# Reading a minibinder interface with ribonuclease H

The target is ribonuclease H protein from Pyrus, or possibly one domain of it.

Target sequence: MLKINIDGAWNERSKRGGIGVVIRNDQGVFVAGLTKTFDHIGSPLVSEALAAREGALLATQRGFQNFMLQSDSLQIVTTLNDPSINLSIIGHINEDSKALIASITRAISTYIRRQANGCAHWLARYALLSNFNCTWNGIPSDLILDPILKDVLL

Starting binder sequence: SEELEELNERLFTEIVPILVAMFYEKYGPDAFSPKNEPIVRKHAEIAFEVFRDYVEENEEEEEEDQ

In silico complex, binder last:
């Protein structure tokens, strides 16, 4: 069972949102992920909903057939598990997510505590602050501690 | 000192592999060449600052919950 962690960040002043998506296999190894930023975001909940949609979309595009979508937003998780249709702005985003999830052989949405969602949280805020949009597949081998990164950490 | 060691472990196991993957995807196999050093350094510094803020925030919440 793949685990897909999602989170959204929102800047109230700029009305910009950032999202983070991290996918790990059942061994905890990073498989894929993304960052994206959005303009004209009205609330943090909209950013969270976009994160869920982009996470489900990435999983579908990669052909994953068996995953758990994990969010630290109980409201998003509750909504994604609700079969009723909602046509509000956030409702349309969440209906996209439900349709993507329904197209997958075995996919579920679950609530996790913020402390367990740290990587996605970090990514969402990083995306927002750096305006960095990227989708990646896999992680380079464990020999990748580049000197530039070492220098920044020291 | 214990908290710093835990922060470094989280940093290497979570942030560094992801940053490297993103930089390779964005800039190709030459991501860490000298020509990219200013932009790579800038993004790494933002990522590190965000991670430290997350760790500090999480530690405060755990203390309050006890």
């Amino acid at each position: 069972m793949l685990k897909i962690n999602i989170d959204g960040a929102w800047n109230e002043r700029s009305k910009r949102g950032g999202i983070g998506v991290v996918i790990r296999n059942d061994q905890g190894v990073f498989v894929a992920g993304l960052t994206k930023t959005f303009d004209h975001i009205g609330s943090p909940l909209v950013s969270e909903a976009l994160a869920a949609r982009e996470g489900a979309l990435l999983a579908t595009q990669r052909g994953f057939q068996n995953f758990m979508l994990q969010s630290d937003s109980l409201q998003i998780v509750t909504t994604l598990n609700d079969p009723s249709i909602n046509l509000s702005i956030i409702g349309h985003i969440n209906e996209d997510s439900k349709a993507l999830i329904a197209s997958i052989t075995r996919a579920i949405s679950t609530y996790i505590r913020r402390q367990a969602n740290g990587c996605a949280h970090w990514l969402a805020r990083y995306a927002l602050l750096s305006n960095f949009n990227c989708t990646w597949n896999g992680i380079p081998s464990d020999l990748i501690l580049d000197p530039i990164l070492k220098d920044v950490l020291l | 000192s214990e908290e710093l060691e835990e922060l470094n472990e989280r940093l290497f196991t979570e942030i560094v592999p992801i940053l490297v993957a993103m930089f390779y995807e964005k800039y190709g196999p030459d991501a860490f060449s000298p020509k990219n050093e200013p932009i790579v350094r800038k993004h790494a510094e933002i990522a590190f600052e965000v991670f430290r803020d997350y760790v500090e925030e999480n530690e405060e919440e755990e203390e309050e919950d006890q």

Every structure and binding outcome here is a prediction from a computed model, not a measurement.

## Trial 1

Is mutating the binder from F to L at position 48 likely to harm binding? No, it is likely neutral. In the binder's second helix, either side chain rests against target L153, so an aliphatic group seems to serve as well as a ring. The starting design remains the template, the best design so far and the basis for the next trial.

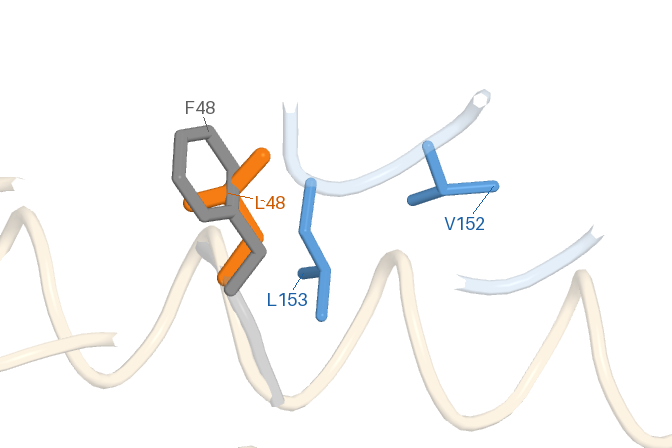
F to L at position 48 near target V152 and L153, with the old side chain gray, the new one orange and target residues blue. The close-ups each come from a single predicted structure, whose polar contacts are dashed; a bond that most other predictions lack is treated as absent in the text.

## Trial 2

A colleague expects E to N at position 62 to weaken binding. Do the predictions agree? No, predicted binding is comparable. Near the end of the second helix, E62 only grazes target Q115 and N62 has no lasting contact, so there seems little to lose. The template stays.

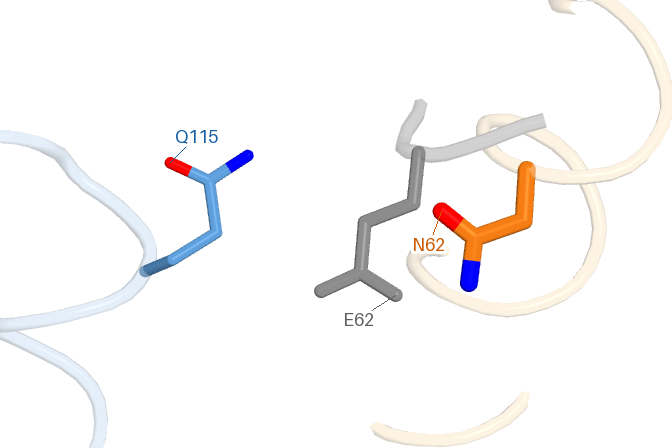
E to N at position 62, with target Q115.

## Trial 3

If E to K at position 61 were the only difference from the template, would predicted binding stay the same? Yes, roughly. Binder E61 forms a salt bridge with target R114, whereas K61 merely brushes target Q115. That even a charge reversal is tolerated suggests this peripheral bridge adds little. The mutation is not kept.

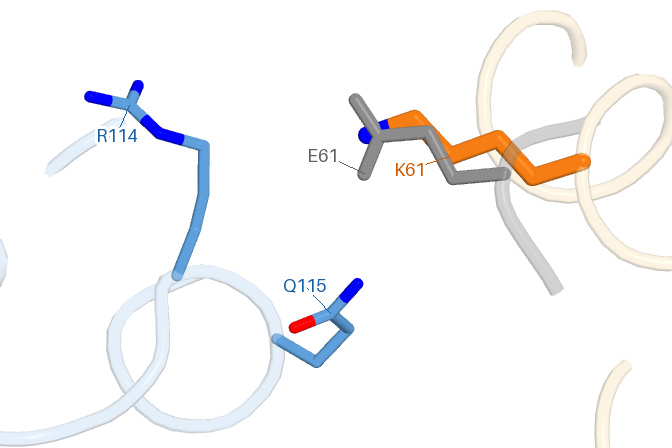
E to K at position 61, with target R114 and Q115.

## Trial 4

Is I to M at position 15 likely to be harmful? No, it is predicted to improve binding. Both side chains lie against target W122 from the first helix, but flexible, unbranched methionine may fit the ring better.

The surrounding contacts shift too. Binder L7 reaches target Q115, binder L11 moves from target L153 to G118 and C119, and binder F12 and V16 leave target L145. The gain may therefore come from a resettled helix. This variant becomes the template.

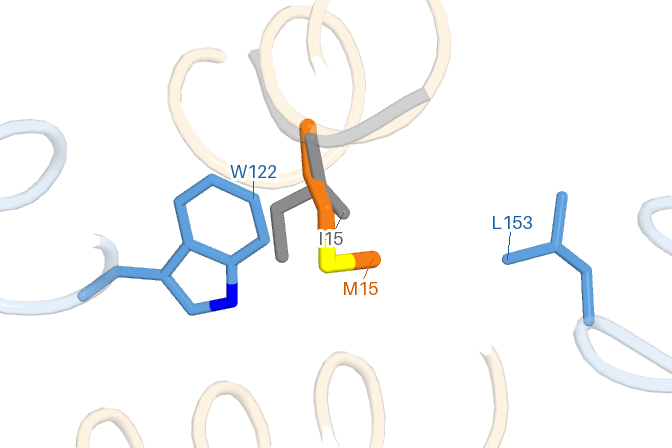
I to M at position 15, with target W122 and L153.

## Trial 5

Is a colleague right that E to Q at position 25 should bind more poorly? No, the two are predicted to bind similarly. This first-helix residue keeps its contact with target C134 and, as glutamine, also meets target W136. The negative charge appears unnecessary beside this strand. The template is unchanged.

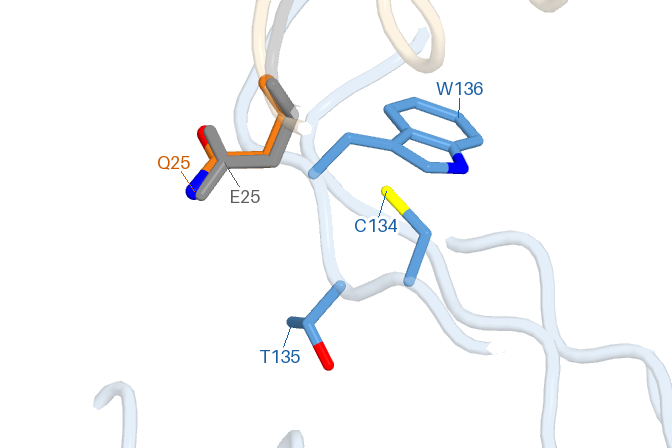
E to Q at position 25, with target C134, T135 and W136.

## Trial 6

With L to F at position 11, E to K at position 25 and V to A at position 50, would predicted binding remain the same? No, it falls sharply, and the template stays.

Binder F11 trades target G118 and C119 for L153, while binder K25 adds target T135 and W136 to its C134 contact. Binder A50 keeps target R125 and meets Y126 but loses W122, and binder A47 loses both its packing and its backbone hydrogen bond with that tryptophan. Uncovering W122 is a plausible cause, though no mutation is isolated.

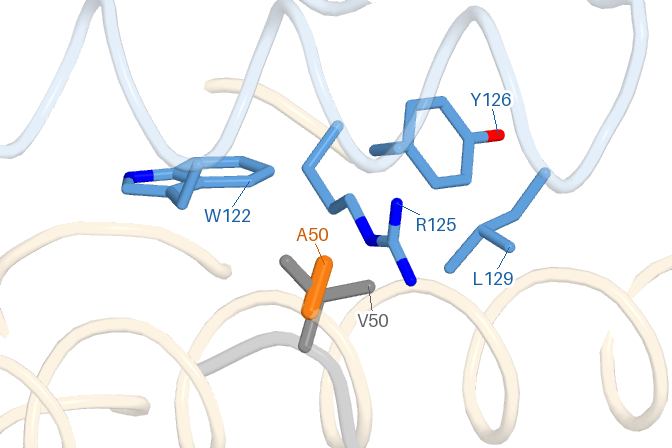
V to A at position 50, with target W122, R125, Y126 and L129.

## Trial 7

Are N to L at position 8, P to Q at position 17 and V to T at position 20 together likely to hurt? No, they are likely beneficial, and all three enter the template.

Binder position 8 has no stable target contact before or after. Binder P17 sits against target I139 and L143, whereas Q17 only skims target F30, S141 and L143. Binder T20 retains valine's contact with target L143. These contacts do not explain the gain. Removing a proline and introducing leucine could steady the first helix, but no single mutation can take the credit.

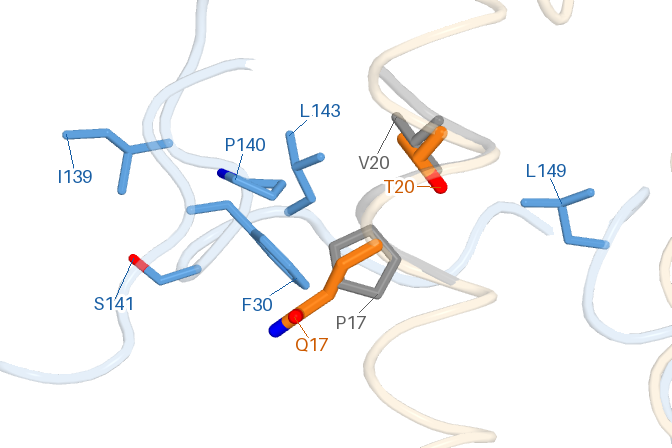
P to Q at position 17 and V to T at position 20, with target F30, I139, S141 and L143.

## Trial 8

A colleague suspects that E to K at position 2 weakens binding. Is that the prediction? No, it comes out about even. Neither residue engages the target from the start of the first helix, which probably explains why the charge can flip. The template carries on.

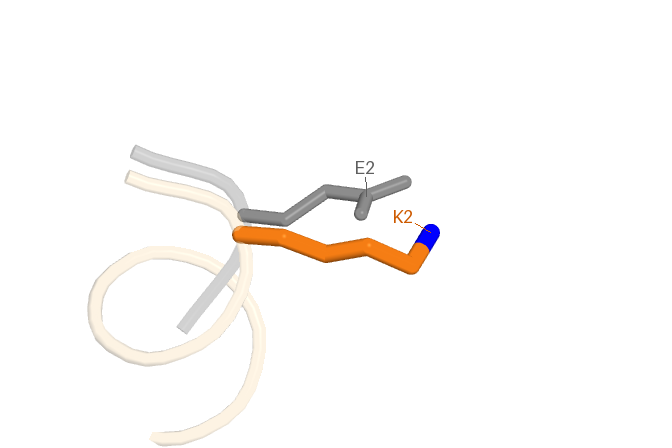
E to K at position 2, with no target residue close enough to draw.

## Trial 9

If only D to Q at position 53 were changed, would predicted binding hold steady? Yes, it would. Binder D53, in the second helix, has no regular partner, while the longer Q53 hydrogen bonds to target R125. Such a bond may do little more than replace bonds to water. The mutation is dropped.

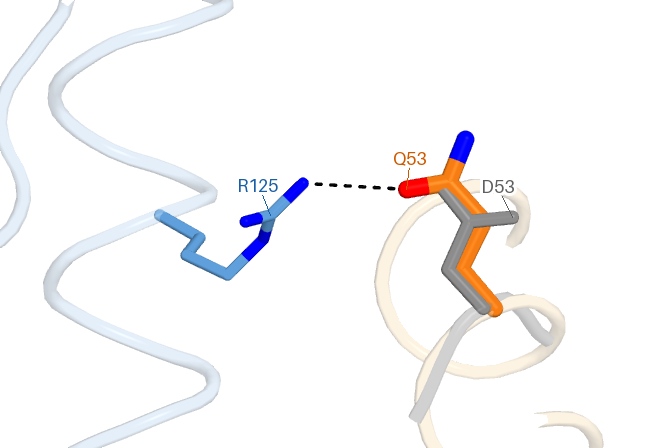
D to Q at position 53, with target R125.

## Trial 10

Are Y to E at position 27, R to K at position 41 and E to P at position 45 likely to harm binding? Yes, the predicted loss is large, and the template stays.

In the template, binder Y27 grazes target F132, binder R41 forms a salt bridge with target D151, and binder R41 and E45 both touch target V152. The variant cannot be placed reliably on the target, so its contacts are unknown. Proline lacks the backbone hydrogen that a helix needs, making P45 a suspect, but the other mutations may contribute.

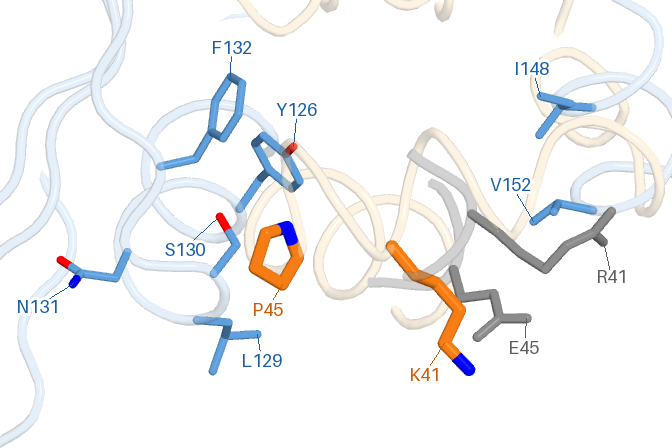
R to K at position 41 and E to P at position 45, with the variant laid onto the template's pose near target F132, I148 and V152.

## Trial 11

Should I to V at position 18 bind more poorly, as a colleague thinks? No, modelled binding is comparable. The shorter side chain gives up target L123 but still nestles among target F30, W122 and W136. Filling most of this aromatic pocket appears sufficient. The template keeps I18.

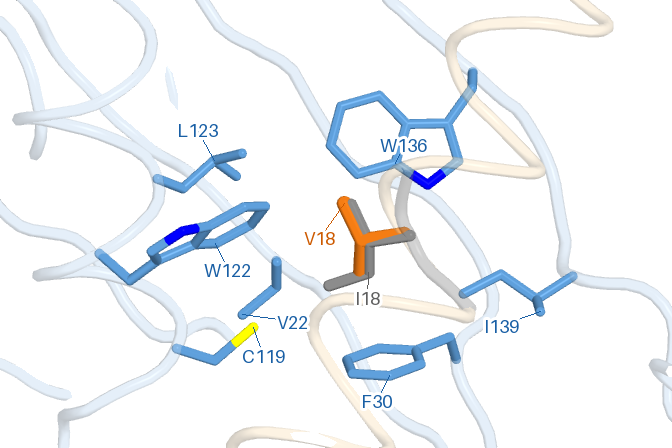
I to V at position 18, with target F30, W122, L123 and W136.

## Trial 12

Would D to E at position 53 alone leave predicted binding where it is? Yes, about level. The longer acid forms a salt bridge with target R125 that D53 does not make. As with glutamine here, the new polar contact brings no clear benefit, perhaps because water competes for it. The template stands.

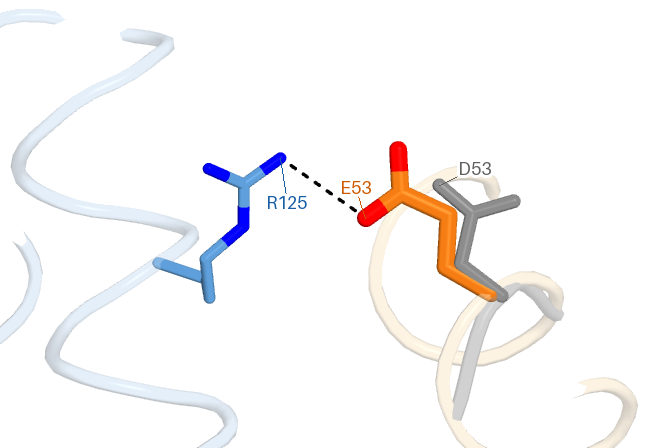
D to E at position 53, with target R125.

## Trial 13

Is it likely harmful to combine L to Y at position 19, I to Q at position 46 and A to M at position 47? Yes, predicted binding is weaker, and none is kept.

Binder L19 lies against target W122 and Y126, but Y19 meets target L149 instead. Binder Q46 keeps isoleucine's contacts with target Y126, L129 and S130, though it is more polar. Binder M47 adds bulk where alanine already touches target W122 and Y126. Crowding or poorer hydrophobic packing around these rings could explain the loss, without singling out a mutation.

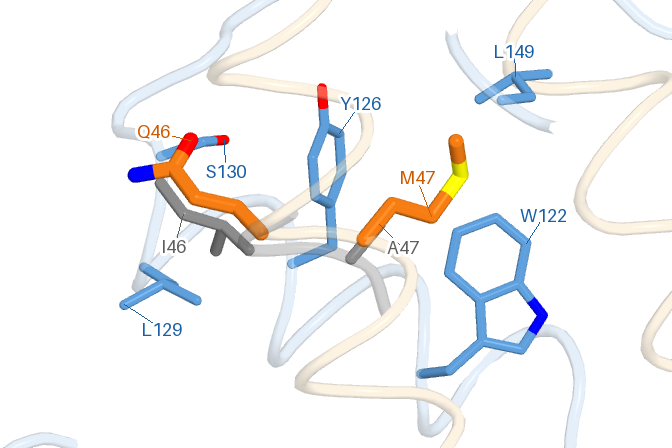
I to Q at position 46 and A to M at position 47, with target W122, Y126, L129 and S130.

## Trial 14

A colleague thinks F to L at position 12 will weaken binding. Is that borne out? No, predicted binding is much the same. Leucine preserves the first helix's contact with target L153, suggesting that this spot does not require a ring. The template retains F12.

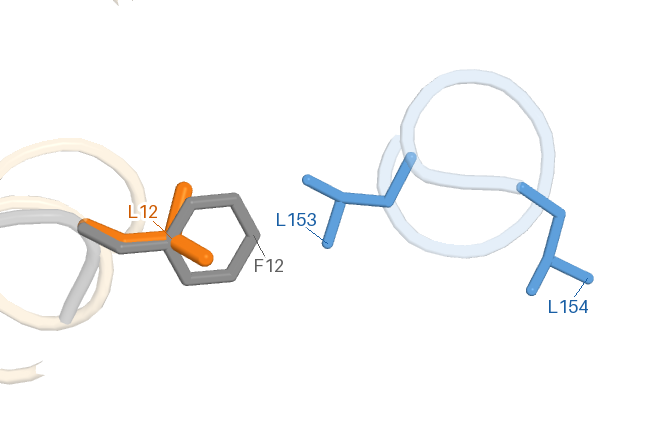
F to L at position 12, with target L153 and L154.

## Trial 15

If the sole change were F to Y at position 12, would predicted binding remain the same? Yes, essentially. Tyrosine also leans on target L153, and its hydroxyl finds no hydrogen-bond partner on the target. With F, L and Y all comparable, a sizeable nonpolar surface seems enough here. The template is unchanged.

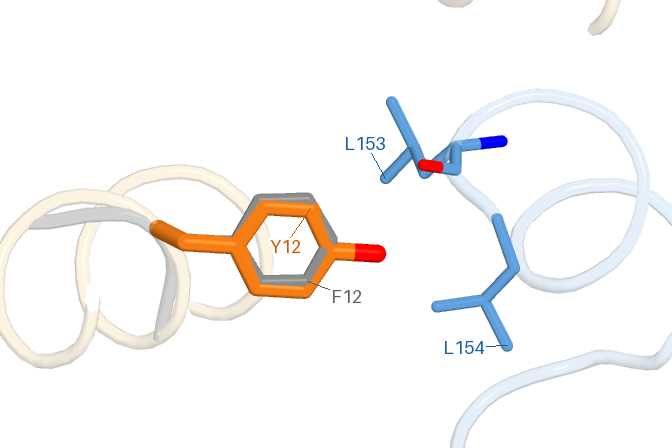
F to Y at position 12, with target L153 and L154.

## Trial 16

Are L to R at position 7, E to Q at position 25 and F to Y at position 51 likely to damage binding? No, they are predicted to strengthen it, and the variant becomes the template.

Binder R7 keeps leucine's contact with target Q115 and adds a hydrogen bond to its backbone. Binder Q25 touches target C134 and W136, as E25 does. Binder Y51 brushes target W122, where F51 has no persistent contact in the preceding template. Since Q25 alone is neutral in an earlier template, R7 and Y51 are the likelier contributors, but neither is tested separately.

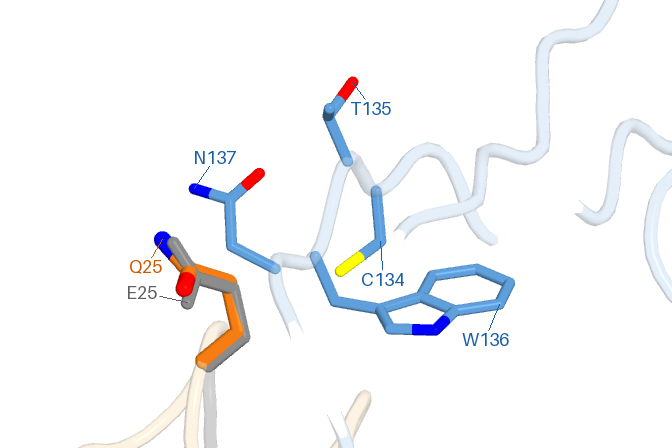
E to Q at position 25, with target C134, T135 and W136.

## Trial 17

Is a colleague right to expect poorer binding from E to D at position 14? No, the prediction is comparable. From the first helix, either acid forms a salt bridge with target R24 and touches target F30 and C119. The shorter side chain apparently reaches far enough. The template keeps E14.

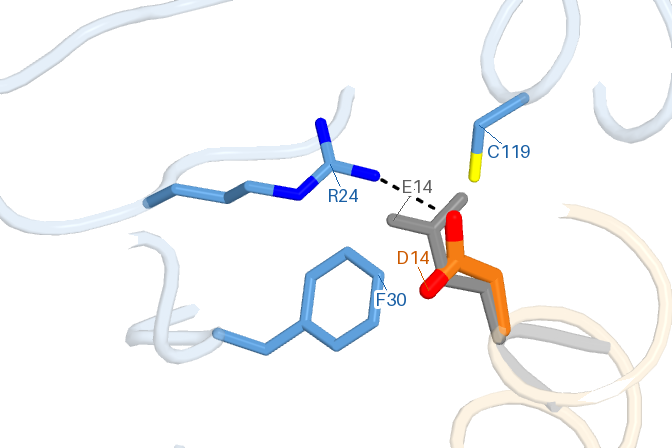
E to D at position 14, with target R24, F30 and C119.

## Trial 18

With R to K at position 10, I to V at position 18 and Y to F at position 27, would predicted binding stay the same? Yes, approximately. Binder position 10 remains free of lasting contacts, and binder V18 keeps target F30, W122 and W136. Binder F27 loses tyrosine's contact with target F132, which seems dispensable in this combination. None is carried forward.

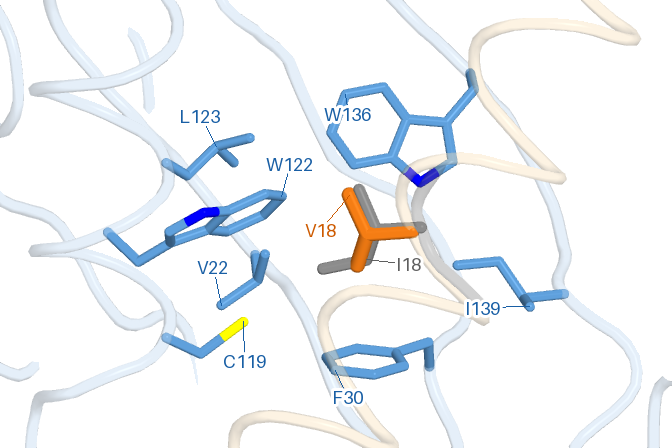
I to V at position 18, with target F30, W122 and W136.

## Trial 19

Are E to W at position 3, V to Y at position 16 and V to W at position 50 likely to be harmful? Yes, predicted binding is far weaker, so the template stays.

Binder position 3 engages nothing either way. Binder Y16 extends from target L145 to L149 and L153 and hydrogen bonds to the backbone of target D146. Binder W50 adds target H121 to W122 and R125. However, binder R7 loses its hydrogen bond to target Q115, binder L11 leaves target W122, and binder E14 leaves target C119. The larger rings may push the first helix out of position, though the blame cannot be divided.

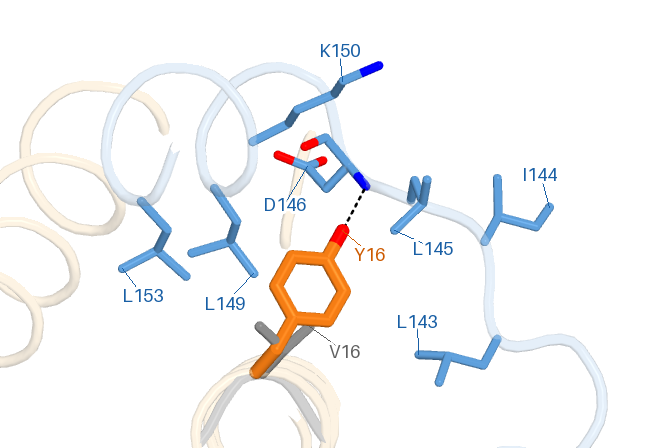
V to Y at position 16, with target L145, D146, L149 and L153.

## What this target wants

The best design comes from trial 16 and is predicted to bind far better than the start, with a confidently modelled interface. It carries R7, L8, M15, Q17, T20, Q25 and Y51.

Final binder sequence: SEELEERLERLFTEMVQILTAMFYQKYGPDAFSPKNEPIVRKHAEIAFEVYRDYVEENEEEEEEDQ

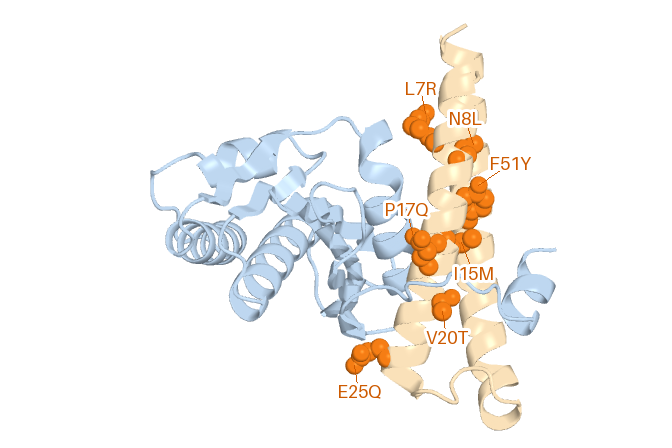
The final complex, with the target pale blue, the binder pale orange and side chains that differ from the start as orange spheres.

The predictions favor close hydrophobic packing around target W122 and Y126, supplied by binder L11, M15, I18, L19, M22, I46, A47 and V50. Methionine at position 15 is the only individually demonstrated gain. Binder I18, A21 and M22 also cover target W136, with valine acceptable at position 18. Binder F12, F32, V40, A44 and F48 cover the target stretch from I148 to L153, and leucine can serve at position 12 or 48.

At the edges, the favored design pairs binder R7 with the backbone of target Q115, binder E14 with target R24, and binder R41 with target D151. Either acid suits position 14. Adding a polar contact from position 53 or removing the salt bridge at position 61 makes little predicted difference.

The predictions caution against proline within the binder's helices, extra bulk at positions 11, 16, 19 and 47, a polar residue at position 46, and much smaller or larger residues at position 50. Each warning comes from combined mutations, so each remains an inference.